Researcher: The target is a single-strand DNA-binding protein from Bifidobacterium: MEGVEMAQQGVATISGFMGTDPQSFGKEGGVTACSFRVGCTPRYFNAVANKWRDRPTTWITVKVFRTLAKNVLSSLRKGDPVVVTGALATEEWEHDGTKRSKIVMEATSVGHDLNFGISVFQRDKPNLGEPEGGDMHPDDGVVDSDLNDNEQTLSRRKNNDPWDASVVFEQPDTVSGQPAASES

The starting design is a 91-residue minibinder: GKSYIITVYLSSDNEGLTAEDIARFLRRFLEKELPDVDEKGYQVLADEEENSILVLIMPQLEYLVDRIRDLVEEFFRKRGIKVKSIELEVL

Predicted starting complex, target first:
């Protein structure tokens, strides 16, 4: 219920198309972050003209941080149809002595808009250096990776598995290397 | 399937026409020339900041990419709208 005690916060959802590839930003050694622009051109039916009309394209800059930013950089490209939910914020800066500002969205969730096609989902790889870190220490601020909630998981035989002890199923690895950029 | 994007970079000297104006006319032109095509199969977005127009072509219209490109080029040529370039990308 944290948001209930906060004074003010604007949250929005926008669906549209990425107008740019996601681009990394921020300080060397800092939190992973990227940004991209999303454009939306709403249409409506004008009963007086008996025709569909377009409203001007609305653009919003989306900023993404941490694990979500890593996944966006690996998953989304210019032209992709997306749905983004996040908090609206104002960015301010000065240019030639003049204050400038714009509204941006700090995303909490980003995904492909499947109204426009299909998407192949690949789960994050578990961290092989600590198969159990999340399990044995529930009080360690675990958390986060619900997938690991037990763990058991993936790498060890589900030992107490009553019906099959030997079989282990694993997800395929994520694609490594460069995105499959077109050379056009 | 594959998606495609046609990016039209506009010249700055198209007096009286904004990227939004041009995009609106291009949408109407494409709707007229492609009357049986599902409107969710392509999208036209105007980007005033980059002075460009993006035509996104979804995979279900991959078979029409060359025709759509030809229509976009025809639209700009016939209307005398000055462009810097028209680029096609496969996504």

How does it sit?

Modeller: Every structure and effect described here is computed, not measured. The binder's second strand pairs with the target, A46 making backbone hydrogen bonds to target T57 and W59. Binder Q43, L45, L56 and M58 gather around target F17, while binder D47 and E49 form salt bridges with target R37. The binder's first helix lies along target R53 to T57.

Researcher: Weaker or stronger: the binder with V90H?

Modeller: Neither, by prediction, so the start remains the working design. Neither side chain at this fourth-strand position keeps contact with the target, though neighbouring L91 leaves target G79.

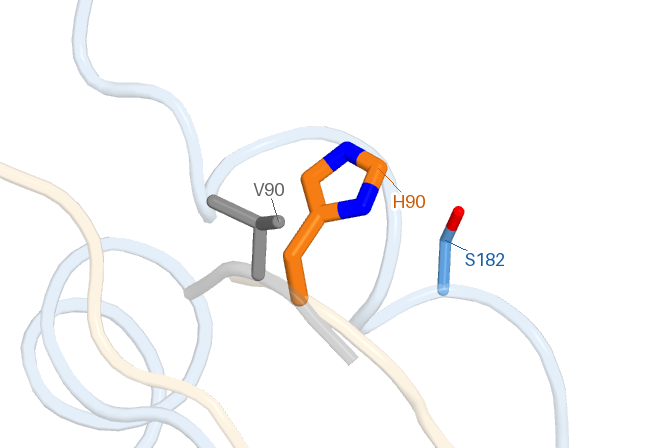
V90H near target S182, with the old side chain gray, the new one orange and target residues blue. Throughout, dashed lines are the polar contacts of just the one model drawn; a bond that most other predictions lack is treated as absent in the text.

Researcher: How does L45E+E49W alter the interaction?

Modeller: The predicted interaction is diminished, and no reliable pose emerges. The mutations put a charge where leucine met target F17, G39, T57 and W59, and remove a loop acid paired with target R37. Either could be responsible.

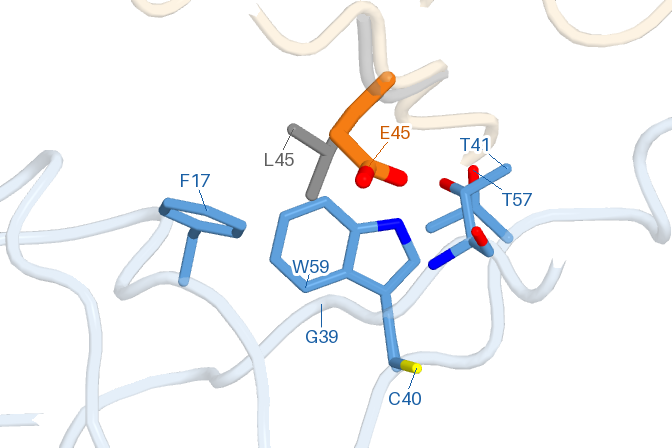
L45E overlaid on the earlier pose, with target F17, G39, T57 and W59.

Researcher: Would R27L+D47M be preferred over the working design?

Modeller: No, the working design is expected to bind better. Binder R27 and D47 formed salt bridges with target D54 and R37 respectively, which nonpolar replacements cannot do. The variant's placement is uncertain.

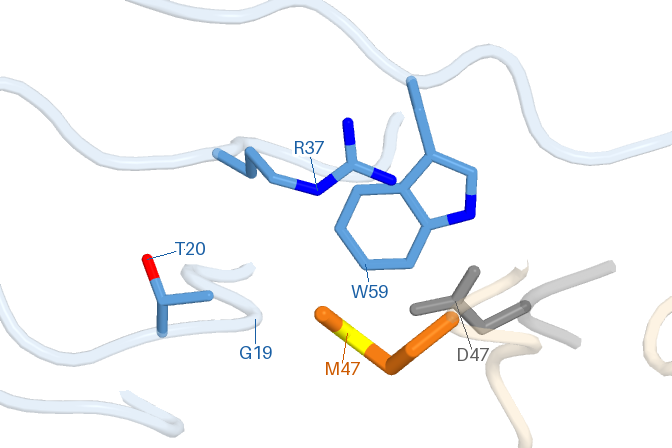
D47M with target R37 and W59.

Researcher: Consider D47L alone. Does it raise, lower or preserve binding?

Modeller: It lowers predicted binding, again without a dependable pose. The aspartate rests against target W59 while pairing with target R37, and hydrophobic contact apparently cannot replace that charge pairing.

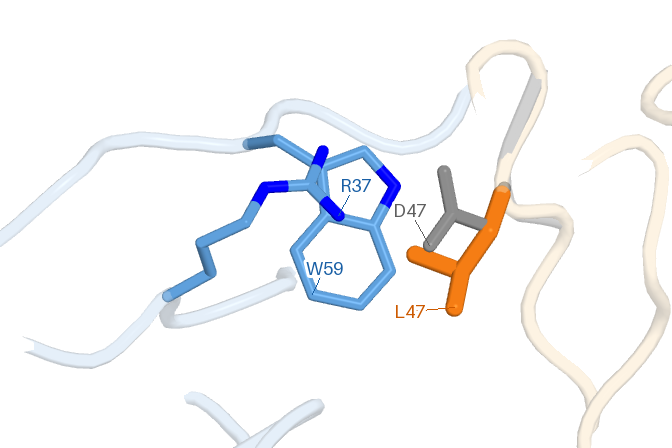
D47L overlaid on the earlier pose, with target R37 and W59.

Researcher: What does Q43V do to binding?

Modeller: It strengthens modelled binding and enters the working design. Both residues touch target F17 from the second strand, but valine is nonpolar and favors strands, which may suit a position against an aromatic ring.

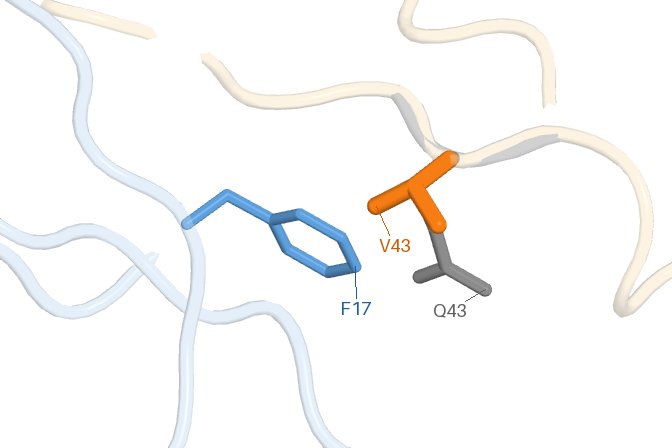
Q43V beside target F17, with the old binder overlaid on the new pose.

Researcher: L45F: good idea or bad idea for binding?

Modeller: Bad idea; predicted binding drops. In the working design, leucine nestles among target G39, C40, T57 and W59. A rigid ring may be too bulky there, though its placement is unresolved.

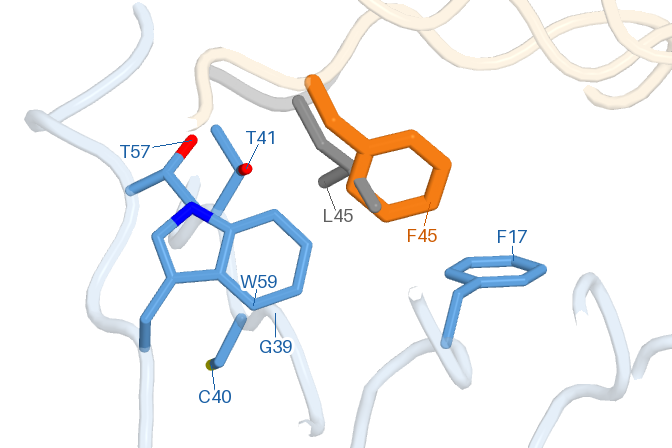
L45F with target G39, C40, T57 and W59.

Researcher: Is the binder weaker or stronger with V43M+L45Y?

Modeller: Much weaker in the prediction, with no trustworthy pose. It gives up the valine against target F17 and again puts a ring at binder position 45. Both may contribute.

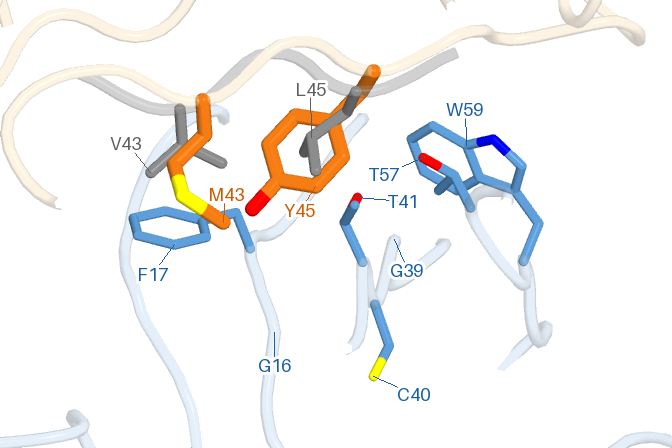
V43M+L45Y with target F17, G39, T57 and W59.

Researcher: How does L56F alter the interaction?

Modeller: The computed interaction is enhanced, and the mutation is kept. This third-strand residue still meets target F17 and G79, perhaps benefiting from ring-to-ring packing. The binder also shifts: its R27 hydrogen-bonds to target T57, its E31 pairs with target R53, and its L45 reaches target T41.

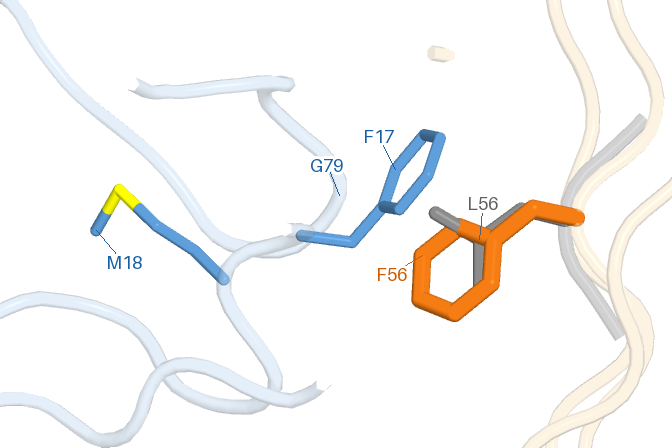
L56F with target F17, M18 and G79.

Researcher: Would E20N+A46G be preferred for engaging the target?

Modeller: Yes, it is predicted to bind far better, and both mutations carry forward. Helix position 20 keeps its contacts with target P56 and T57, and glycine keeps the strand pairing. Binder R24 now lies against target D54 and R55. Binder R27 loses its bond to target T57 and nears the like-charged target R43, while binder L45 leaves target T41. Smaller side chains may let the helix settle differently, but neither mutation can be credited alone.

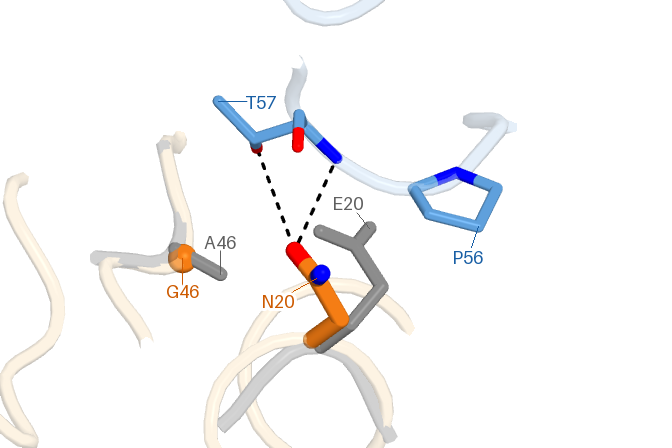
E20N+A46G with target P56 and T57, the old binder overlaid on the new pose.

Researcher: Does R27Y raise, lower or preserve binding?

Modeller: It sharply lowers expected binding. Tyrosine touches target R43 instead of D54, and binder R28 stops resting on target R53. Arginine beside the acidic D54 seems worth any repulsion from R43.

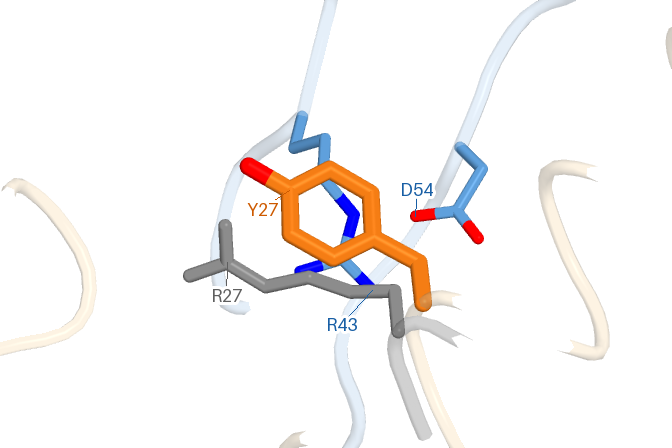
R27Y with target R43 and D54.

Researcher: What does R27M+E31L do to binding?

Modeller: It greatly weakens predicted binding. Methionine only grazes target D54, and leucine forfeits the salt bridge binder E31 now makes with target R43. Binder R24 and R28 lose contacts too, suggesting this helix face needs its charges.

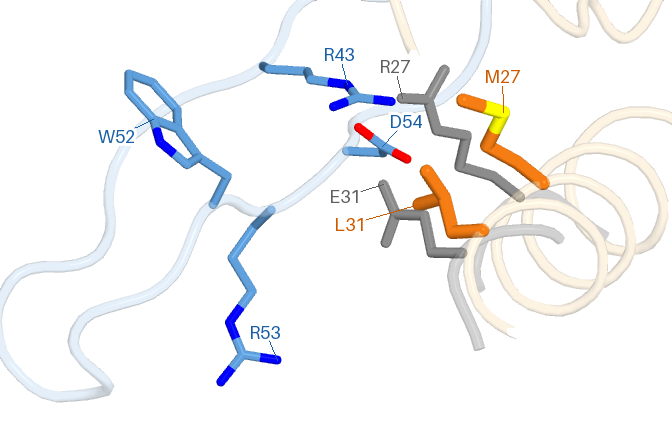
R27M+E31L with target R43, R53 and D54.

Researcher: Is L91W a good or bad idea?

Modeller: A bad one; modelled binding falls. The binder's terminal residue moves from target G79 to target R77 and K78. The large ring may fit poorly over the glycine, but the contacts don't settle why.

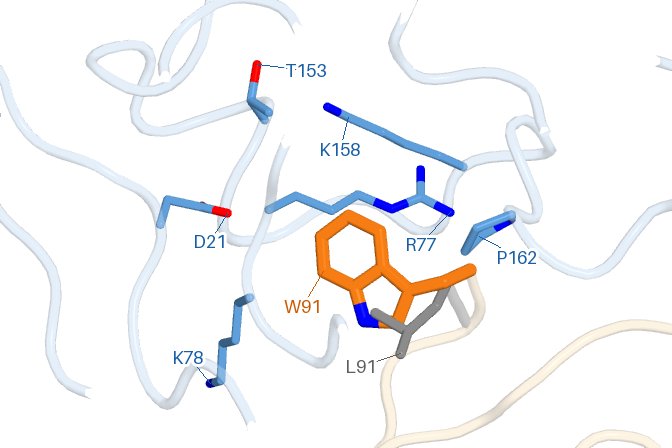
L91W with target R77 and K78, the old binder overlaid on the new pose.

Researcher: Weaker or stronger with E50T?

Modeller: Neither, as computed, so it is not kept. Either residue in this loop only brushes target R37, so the charge probably contributes little.

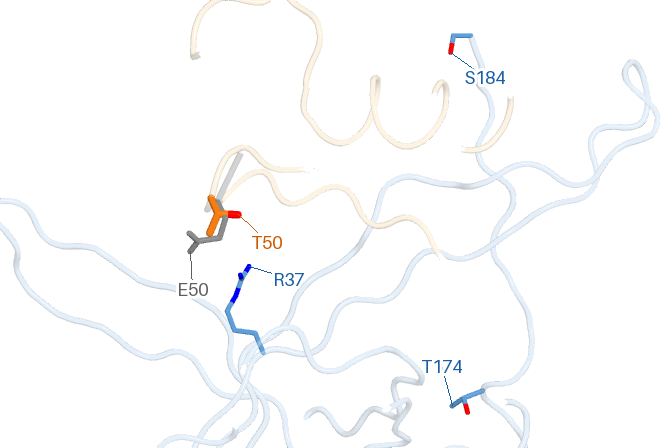
E50T with target R37 and S184.

Researcher: How does I5G+F25M alter the interaction?

Modeller: The predicted interaction is enhanced, and both join the working design. First-strand I5 gives up its contact with target K78, which binder F56 and E89 now reach, while binder R24 gains target P56. Helix position 25 has no lasting target contact either way. Glycine may make room for the lysine, or methionine may adjust the fold; their effects aren't separated.

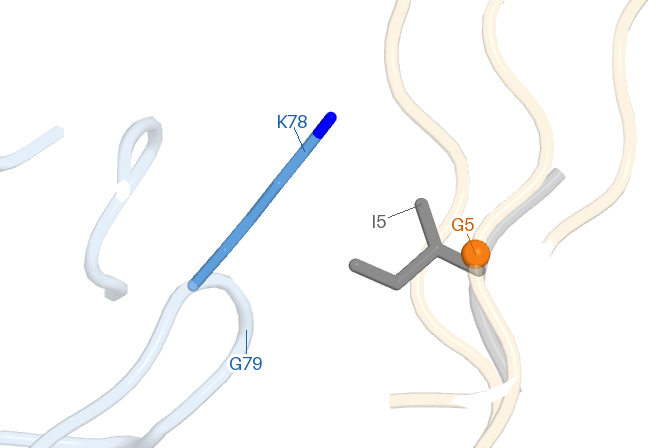
I5G with target K78 and G79.

Researcher: Would G46V be preferred over the working design?

Modeller: No, the working design is predicted to bind far better. Strand pairing survives, but binder N20 loses its hydrogen bonds to target T57, and binder R24 leaves target R55. The branched side chain plausibly holds the helix away.

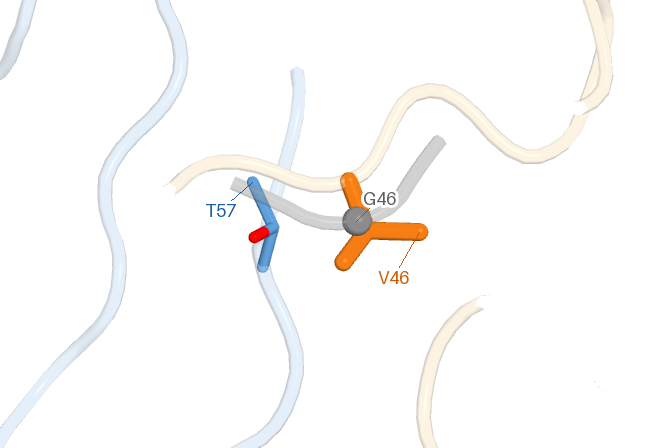
G46V beside target T57, with the old binder overlaid on the new pose.

Researcher: Consider K40D+G46H. Does it raise, lower or preserve binding?

Modeller: It lowers computed binding greatly. Histidine adds contacts with target P56 and T57, and loop residue 40 meets target F116 more fully. Yet binder N20 and R24 suffer the same losses as with valine, which points to bulk at position 46 without clearing K40D.

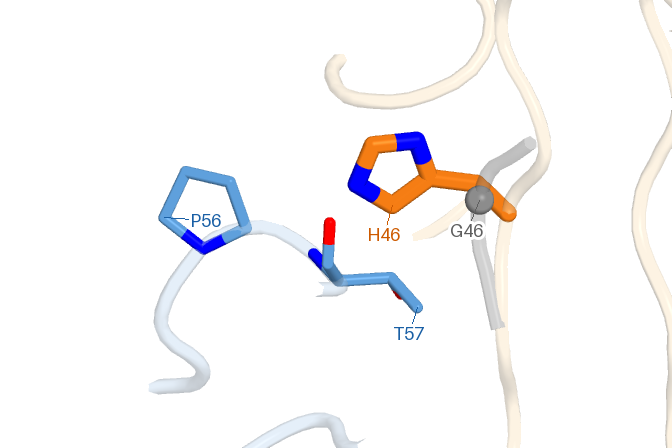
G46H with target P56 and T57.

Researcher: What does S12D do to binding?

Modeller: Nothing notable; predicted binding holds steady, and serine stays. Neither residue at this loop position engages the target.

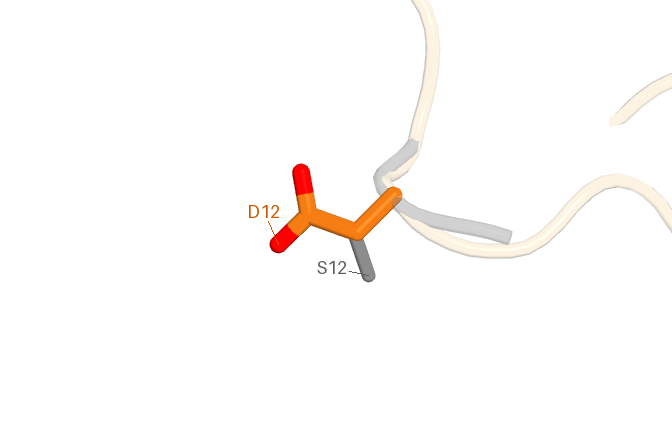
S12D, with no target residue close enough to draw.

Researcher: L45S: good idea or bad?

Modeller: Bad; expected binding drops steeply. Serine hydrogen-bonds to target T41 and T57 but abandons leucine's packing against target G39 and W59, and binder N20 and R24 lose contacts. New polar bonds, including a salt bridge from binder E49 to target K102, apparently cannot compensate.

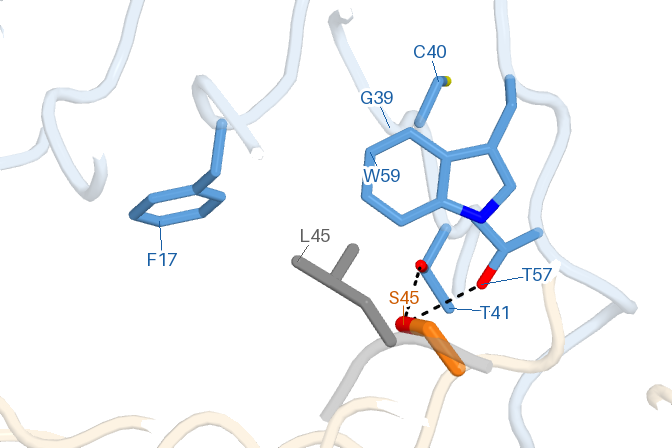
L45S with target G39, T41, T57 and W59.

Researcher: Which design ranks highest overall?

Modeller: The one carrying I5G+E20N+F25M+Q43V+A46G+L56F, which has a well-defined modelled interface and is predicted to bind far better than the start: GKSYGITVYLSSDNEGLTANDIARMLRRFLEKELPDVDEKGYVVLGDEEENSILVFIMPQLEYLVDRIRDLVEEFFRKRGIKVKSIELEVL

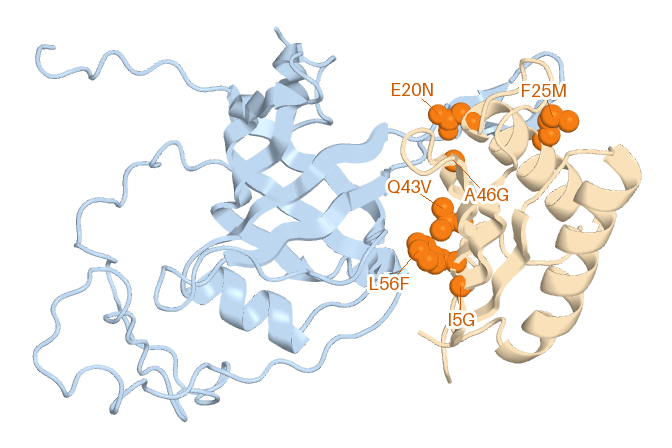
The final complex, target pale blue and binder pale orange, with side chains that differ from the start as orange spheres.

Researcher: What does this target want from a binder?

Modeller: The predictions favor a binder strand paired with target T41, T57 and W59. It carries leucine at 45 for nonpolar packing, glycine at 46 for clearance, and aspartate at 47, which joins binder E49 in pairing with target R37. Target F17 is best met by binder V43 and F56, a compact nonpolar residue and an aromatic one, while target K78 pairs with binder E89.

On the binder's helix, they favor N20 hydrogen-bonding to target T57, arginines at 24 and 27 against target D54, and E31 facing target R43. They disfavor aromatic or polar residues at binder position 45, bulk at 46, uncharged replacements at 27 or 47, and tryptophan at 91.